Designing a nanobody against a HicB antitoxin

The target was a bacterial antitoxin of the HicB family, part of a type II toxin-antitoxin system. The site spanned a helical face with exposed aromatic side chains, the strands beside it and an acidic loop.

Target sequence: MKLRDQYLKIVEWSEEDLCYVGSIPGWIGACCHGEEEQKVYRELCQILDEWIELYQQDGKPLPRATAGKS

The starting binder was a nanobody of 125 residues: EVQLVESGGGVVQPGGSLRLSCAASGFTISNYAMSWVRQAPGKGPEWVSSIIGITGDTLYADSVKGRFTISRDNSKNTLYLQMNSLRPEDTALYYCARDASASLAGIGTGYFIHSSQGTLVTVSS

Co-folded model of the target and the binder:
């Protein structure tokens, strides 16, 4: 299980922005967008991996998990 | 209408300091990840720093760590970048963006829904 699997990822249509918006609720928030929801999801995963790495490099604790357990 | 208007650019000597401002309207900056991005002449965009909305956590590119400080004033809906110990290689067009990402796939023309036009920072001896 990758660390990014512990965080809820949302891709949703934004009528305000006329595109799909990718977000990580409770943490990064809205952070990418595009015309294709599958591409936005891939970018969300990349963004989350990069931010996790930056937190770890800085010695910052990761936020509490929001996904991956019932 | 979402708008981002930046200011504070100029010409400075190596070792000098500048403070950039980015005034936001049409949205509340504390609800979003906000970023500074720069583009040097003849180069692609480079992520500089981000501040995460609700948590206020700050992140920096390795090239600017220890020299630049991102901050915000939520009462003025304004994002700041304090740039200290400036070097000639910091010369670039600096702009702020909403919904920005540290990913190279997310940074670049066409991946930011909203960004400012940019303010030029020139560091020369």
């Amino acid at each position: 299980m990758k660390l990014r699997d512990q965080y809820l990822k949302i891709v949703e249509w934004s009528e305000e922005d006329l595109c799909y918006v990718g977000s990580i609720p409770g943490w990064i928030g809205a952070c990418c967008h595009g015309e294709e929801e599958q591409k936005v999801y891939r970018e969300l995963c990349q963004i989350l991996d990069e931010w996790i790495e930056l937190y770890q490099q800085d010695g910052k604790p990761l936020p509490r998990a929001t996904a991956g357990k019932s | 209408e979402v708008q981002l208007v930046e200011s504070g650019g100029g010409v400075v000597q190596p070792g000098g300091s500048l403070r950039l401002s980015c005034a936001a309207s049409g949205f509340t900056i504390s609800n979003y990840a906000m970023s500074w991005v720069r583009q040097a002449p003849g180069k692609g965009p480079e992520w500089v720093s981000s501040i995460i909305g609700i948590t206020g956590d700050t992140l920096y590119a390795d090239s600017v760590k220890g020299r630049f400080t991102i901050s915000r004033d939520n009462s003025k809906n304004t994002l700041y970048l304090q740039m200290n110990s400036l070097r000639p290689e910091d010369t670039a067009l600096y702009y702020c963006a909403r919904d920005a990402s540290a990913s190279l796939a997310g940074i670049g023309t066409g991946y930011f829904i909203h960004s400012s036009q940019g303010t030029l920072v020139t560091v020369s001896s």

All structures and binding outcomes here were predicted by computer, and none was measured. Residues are numbered sequentially along each chain, without an antibody numbering scheme.

At the start, binder I52 and L59, in and beside the CDR2 loop, rested against target W51 and Y55, and binder D57 hydrogen-bonded to that tyrosine. At the two ends of the long CDR3 loop, binder R98 and H114 held target D17. Each variant was built on the best design so far, called the reference, and its swaps were kept only if it beat that design.

The first variant, D57→L/Y111→S, was predicted to bind the target worse. Binder D57 had both touched and hydrogen-bonded to target Y55, while binder Y111 had only grazed target H33. Leucine is about the size of aspartate, but its side chain cannot accept a hydrogen bond. That may explain the loss, though the variant could not be placed reliably on the target.

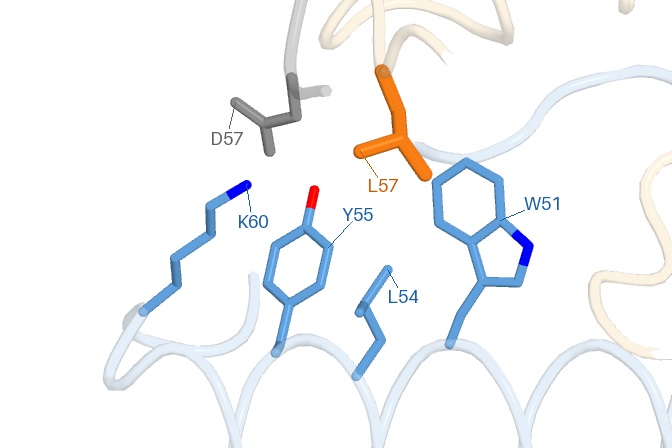
Binder D57→L near target W51, L54, Y55 and K60, with the old side chain gray, the new one orange and target residues blue. Each close-up shows one of several predicted models, with close polar atoms joined by dashes; some don't hold up in repeat predictions, and the text doesn't count them.

With D57→W/G110→R, modelled binding was looser than the reference's. Tryptophan put a bulky ring where the small acid had met target Y55, and arginine replaced a binder glycine that had no lasting contact. No dependable pose emerged to show what either new side chain did.

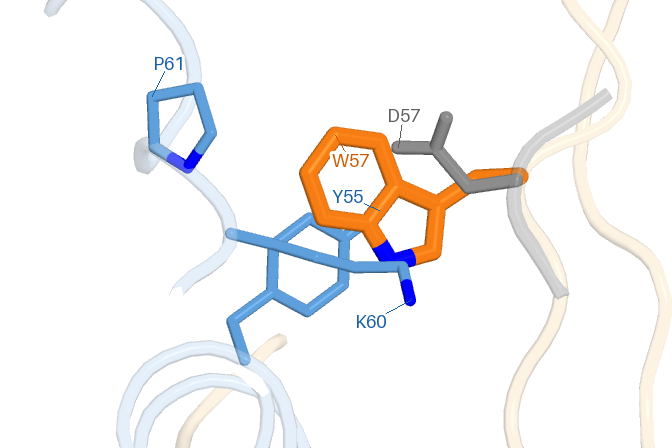
Binder D57→W, overlaid on the earlier pose, beside target Y55, K60 and P61.

The binder bearing Y111→S/F112→S performed about like the reference in the prediction and was not kept. Both rings had only brushed target H33. Binder S111 still did, while S112 made no regular contact, suggesting that these large aromatics contributed little to the starting interface.

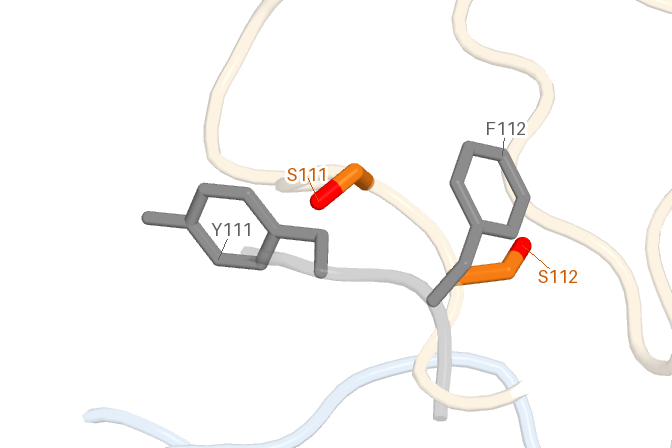
Binder Y111→S/F112→S, with the old binder overlaid on the new pose.

D57→I/A100→I weakened predicted binding and left the pose uncertain. Binder position 57 again lost the group that bonded to target Y55, and a branched side chain replaced binder A100, which had lightly touched target C31. Either swap could have been responsible.

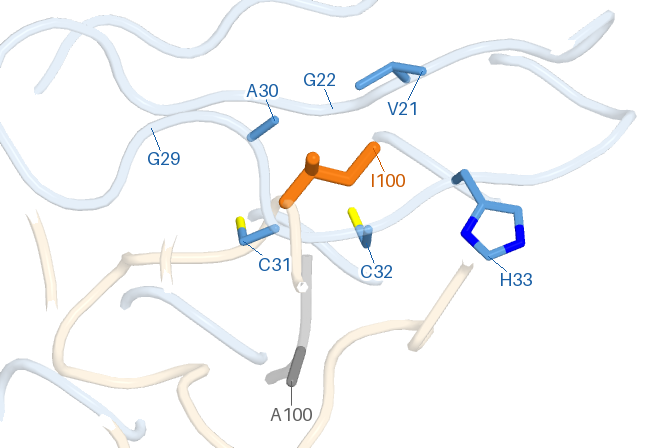
Binder A100→I, overlaid on the earlier pose, near target A30, C31, C32 and H33.

T55→E/T109→Q was computed to bind more tightly and became the reference. Binder T55 had skimmed target Y55, and the glutamate also reached lightly toward target W27 and P63. Binder position 109 had no persistent contact before or after.

The larger change was a shift in pose. Binder I54 formed a backbone-to-backbone hydrogen bond with target W27, and binder D57 gained packing on target W51 and a salt bridge to target K60. In exchange, binder S50 left target W51, and binder I52 left target W27 and Y55. The benefit plausibly came from this new seating, although the swaps' own contacts do not explain the move.

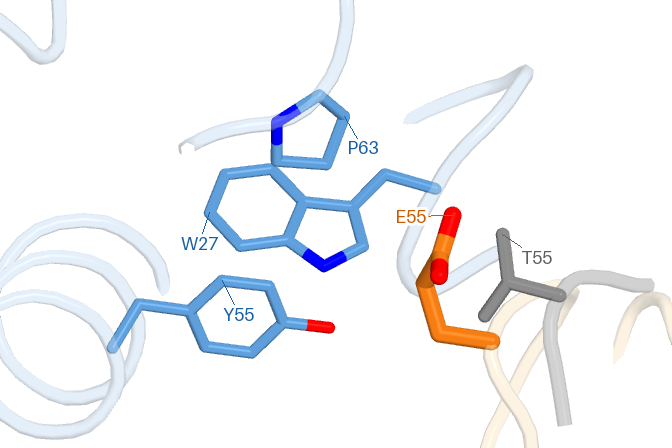
Binder T55→E with target W27, Y55 and P63.

The binder carrying A100→G/A105→E outperformed the reference in the model, and both swaps were carried forward. In the shifted pose, binder A100 had packed against target H33 and hydrogen-bonded to it through the backbone. Glycine kept the bond without the packing, perhaps letting the loop fit the strand with less strain. Binder E105 lost alanine's faint touch on target E50. Elsewhere, binder E55 settled against target P63 and binder Y111 came off target H33.

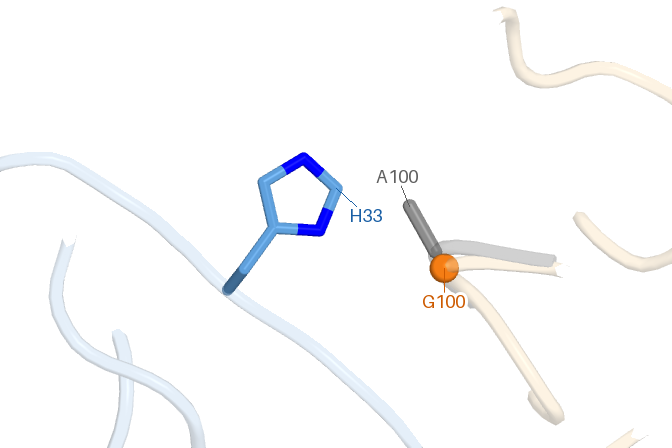
Binder A100→G beside target H33.

I54→E/G100→A made predicted binding far worse. Binder I54 had lain against target G26 and W27, pairing backbones with the latter, whereas glutamate held no stable contact. Binder A100 lacked glycine's bond to target H33 and merely grazed target C31. A charged group probably suits isoleucine's nonpolar patch poorly, but both positions lost their hold together.

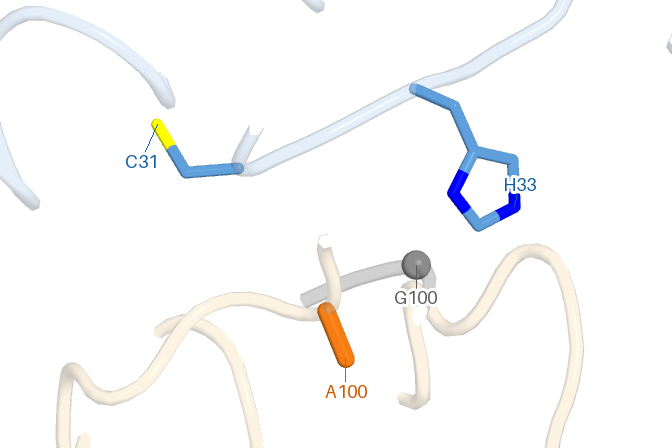
Binder G100→A with target C31 and H33.

With A33→F/A102→F, the complex was expected to be far looser. Binder A102 had nestled against target C31, its backbone hydrogen-bonded to that residue's backbone and to target W51. The variant took a different pose, where binder F102 kept only packing on target W51. Binder F33 lay against target W27, I28 and W51, while alanine had just brushed target A30. The added hydrophobic contact apparently could not replace the close backbone fit.

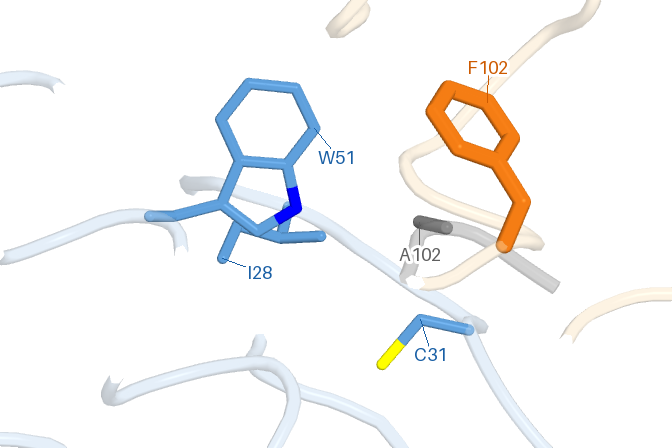
Binder A102→F with target I28, C31 and W51.

The binder bearing N31→D/G100→A fell far short of the reference in the prediction. Binder N31, in CDR1, had paired backbones with target A30, but aspartate made no lasting contact. Binder A100 again traded the bond to target H33 for a light touch on target C31. The pose shifted, restoring some starting contacts, such as binder S50 on target W51, and breaking the bond between binder I54 and target W27.

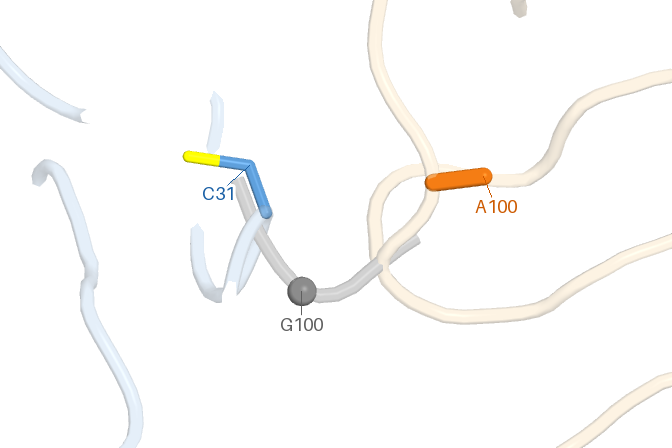
Binder G100→A near target C31, with the old binder overlaid on the new pose.

N31→D/A102→G greatly weakened modelled binding. The backbone bonds to target A30, C31 and W51 disappeared as the pose moved, leaving binder G102 in faint contact with target I47 and E50. Alanine's methyl group may help seat the loop on target C31, where glycine offers too little and phenylalanine too much, though neither was tried alone.

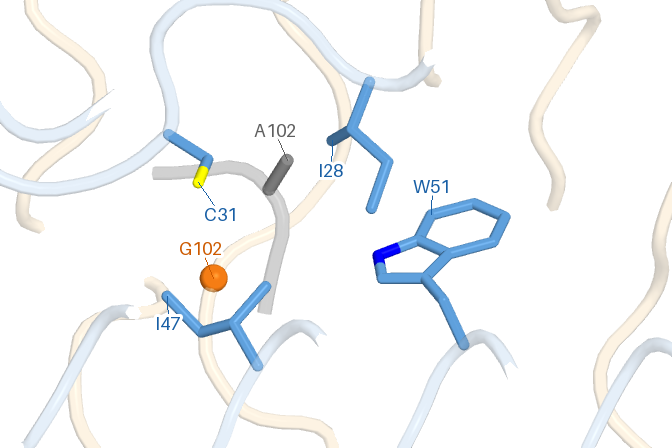
Binder A102→G with target I28, C31, I47 and W51.

S101→K/A102→V was predicted to be far looser than the reference. Binder S101 had hardly touched target C31, and lysine gained a salt bridge to target E43. Binder V102 packed against target C31 and I47 and kept the bond to target W51, but lost the backbone pairing with C31. Valine's branch may have held the chains apart. Binder D99 also came close to target D17, putting like charges together.

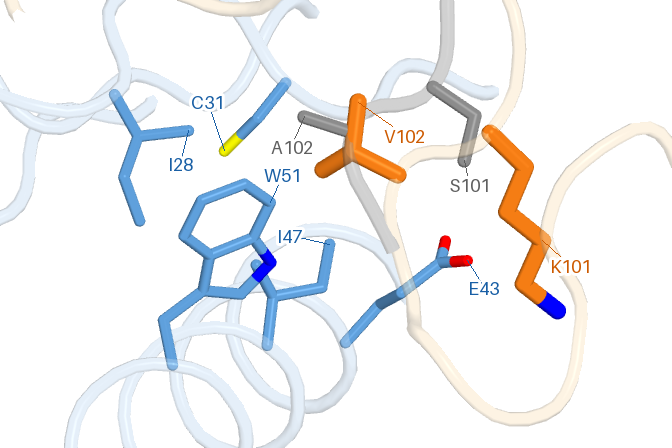
Binder S101→K/A102→V with target I28, C31, E43, I47 and W51.

The binder with S101→T/G106→K beat the reference in the prediction and replaced it. Binder T101 stayed at the margin, adding a light touch on target I47 to serine's on target C31. Binder K106 formed a salt bridge with target E43, where glycine had had no regular partner. Binder S103 gained a hydrogen bond to target E50 and binder E105 packed against it, while binder E55 eased off target P63. Pairing with target E43 while leaving binder A102 intact may have been what distinguished this variant from the previous one.

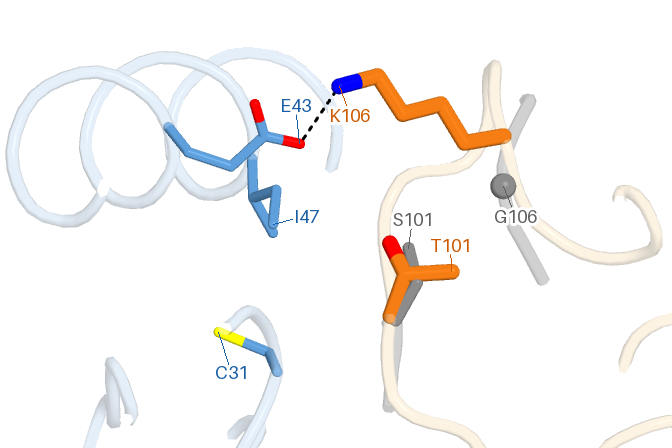
Binder S101→T/G106→K with target C31, E43 and I47.

Y32→F/S103→G made the nanobody bind far worse in the model. Each swap removed a hydroxyl. Binder F32 lost tyrosine's packing on target A30, and binder G103 only skimmed target E50, where serine had hydrogen-bonded to it and leaned on target I47. The pose shifted and binder I54 lost its bond to target W27, suggesting that the loops depended on one another for position.

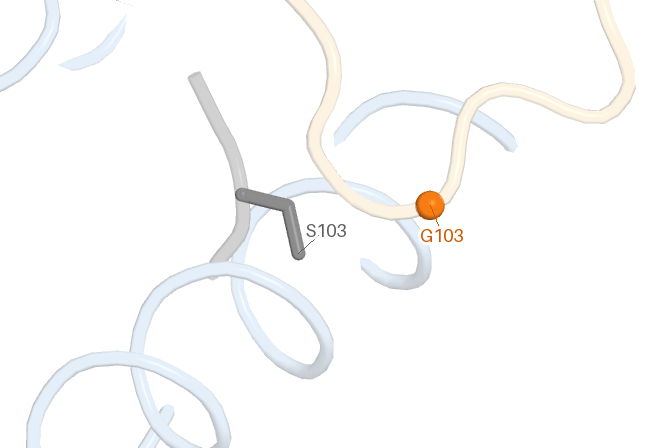
Binder S103→G, with the old binder overlaid on the new pose.

For Y32→L/T101→I, computed binding was much looser. Binder L32 scarcely reached target A30, on which tyrosine had rested, and binder I101, like the threonine before it, made only glancing contacts. The pose moved, breaking the backbone bonds to target A30 and W27. Both variants that replaced binder Y32 had shifted, so it may help set the binding angle.

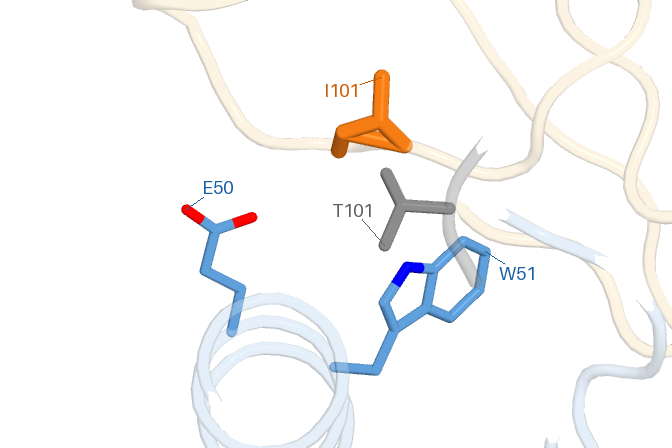
Binder T101→I near target E50 and W51, with the old binder overlaid on the new pose.

The binder bearing R98→Y/A102→V was predicted to underperform the reference by a wide margin. Binder R98 had formed salt bridges with target E16 and D17, which neutral tyrosine cannot do, and valine again enlarged the residue beside target C31. Both are plausible causes, but there was no trustworthy pose to inspect.

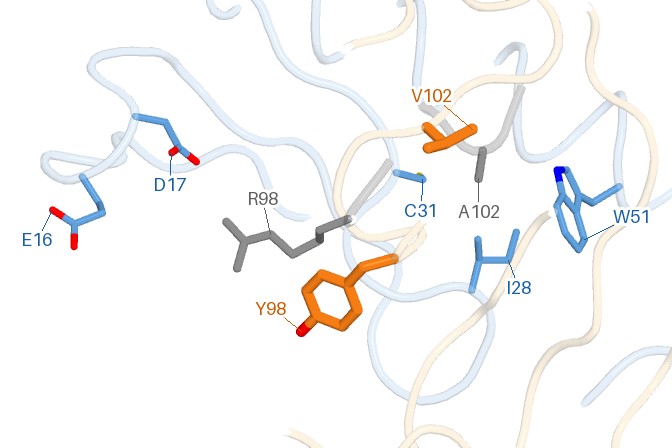
Binder R98→Y/A102→V with target E16, D17, I28, C31 and W51.

I54→V/S103→T made predicted binding far worse. One side chain lost a carbon and the other gained one, yet neither kept a stable contact. Binder V54 left target G26 and W27, and binder T103 left target I47 and E50. In the shifted pose, binder R98 also lost target E16 and binder G100 lost target H33. Even conservative swaps can apparently unseat a closely fitted interface.

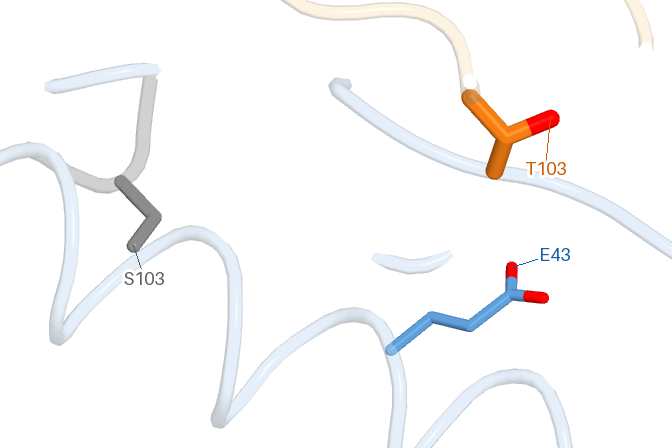
Binder S103→T near target E43, with the old binder overlaid on the new pose.

G100→A/E105→L was modelled as looser than the reference. Binder L105 kept glutamate's packing on target E50 and removed a like-charge pairing, which would ordinarily help. Binder A100, however, lost the backbone bond to target H33 and only brushed target C31, C32 and H33. That points to position 100 as the likelier cause. Alanine had made this bond in an earlier reference, so glycine probably eased the fit without being strictly required.

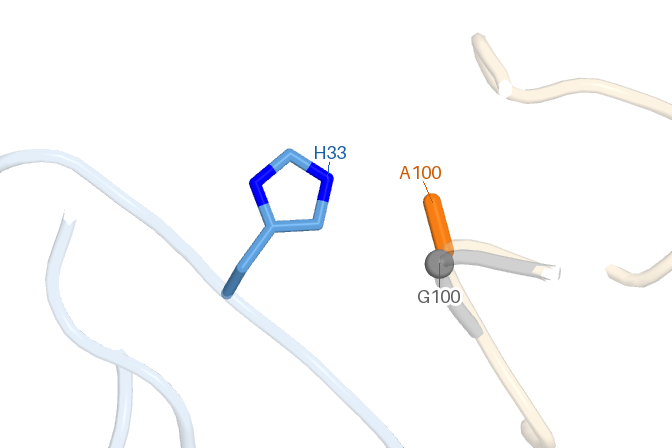
Binder G100→A beside target H33.

The binder carrying D57→S/I113→L trailed the reference by a large margin in the prediction. Binder S57 still touched target W51 but lost aspartate's packing and hydrogen bond with target Y55 and its salt bridge to target K60. Binder L113 kept isoleucine's contact with target H33 but not with target D17. Serine is probably too short, as well as uncharged, to do aspartate's job, though the second swap may share the blame.

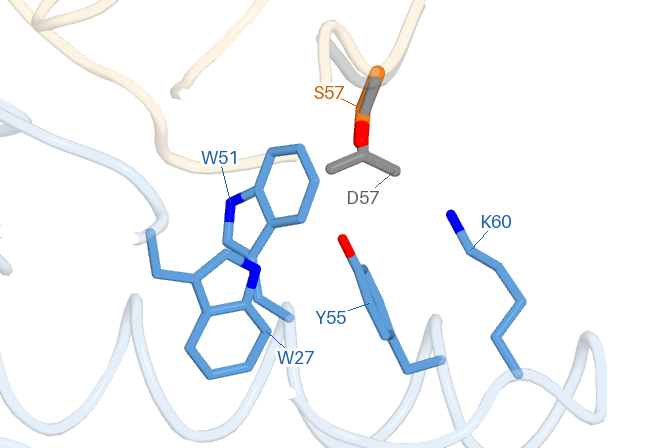
Binder D57→S with target W27, W51, Y55 and K60.

E55→G/Q109→T was predicted to bind the target worse. Of glutamate's light contacts with target W27, Y55 and P63, binder G55 kept only the first, and binder I52 came off target I28. Binder position 109 still had no persistent contact. Glycine may have made CDR2 more flexible, but these small contact changes do not settle the cause.

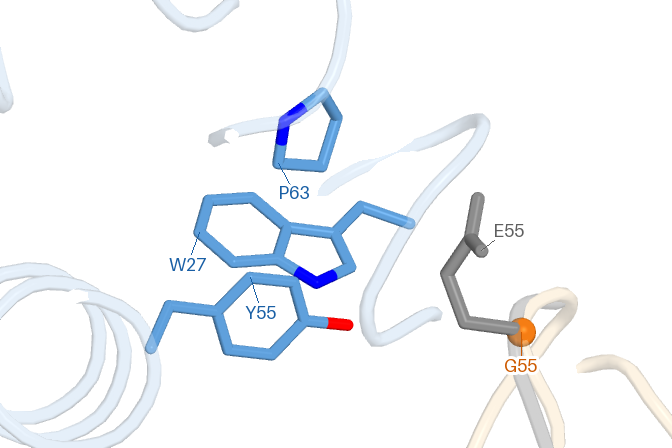
Binder E55→G with target W27, Y55 and P63.

The best design overall carried T55→E/A100→G/S101→T/A105→E/G106→K/T109→Q. It was predicted to bind far better than the starting nanobody, with a confidently modelled interface.

Final sequence: EVQLVESGGGVVQPGGSLRLSCAASGFTISNYAMSWVRQAPGKGPEWVSSIIGIEGDTLYADSVKGRFTISRDNSKNTLYLQMNSLRPEDTALYYCARDGTASLEKIGQGYFIHSSQGTLVTVSS

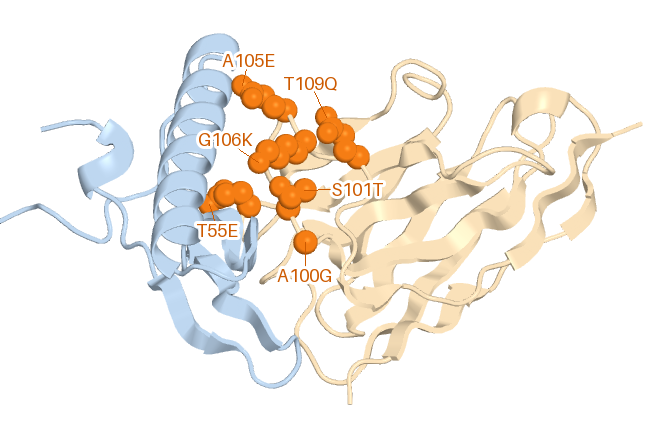
The whole final complex, with the target pale blue, the binder pale orange and the side chains that differ from the start as orange spheres.

The predictions favored a binder that laid its backbone close along the target's strands, with binder N31, I54, G100 and A102 hydrogen-bonding to target A30, W27, H33 and C31, respectively. That fit went with glycine at binder position 100, alanine at 102, isoleucine at 54 and tyrosine at 32. Nonpolar binder I52 and L104 covered target W51 and its neighbors.

Around this core, the predictions favored matched polar partners: binder D57 for target Y55 and K60, binder R98 for target E16 and D17, binder K106 for target E43, and the small hydroxyl side chain of binder S103 for target E50. Binder I113 and H114 also held target D17, and glutamate was favored at binder position 55 despite its light contacts.

Because the swaps came in pairs, these preferences remain inferences. Taken together, the predictions argued against adding bulk at binder positions 100 and 102, trimming the side chains at 54, 102 or 103, and removing the charges at 57 or 98. New packing or a new salt bridge did not rescue any variant that had lost its backbone bonds to the target's strands.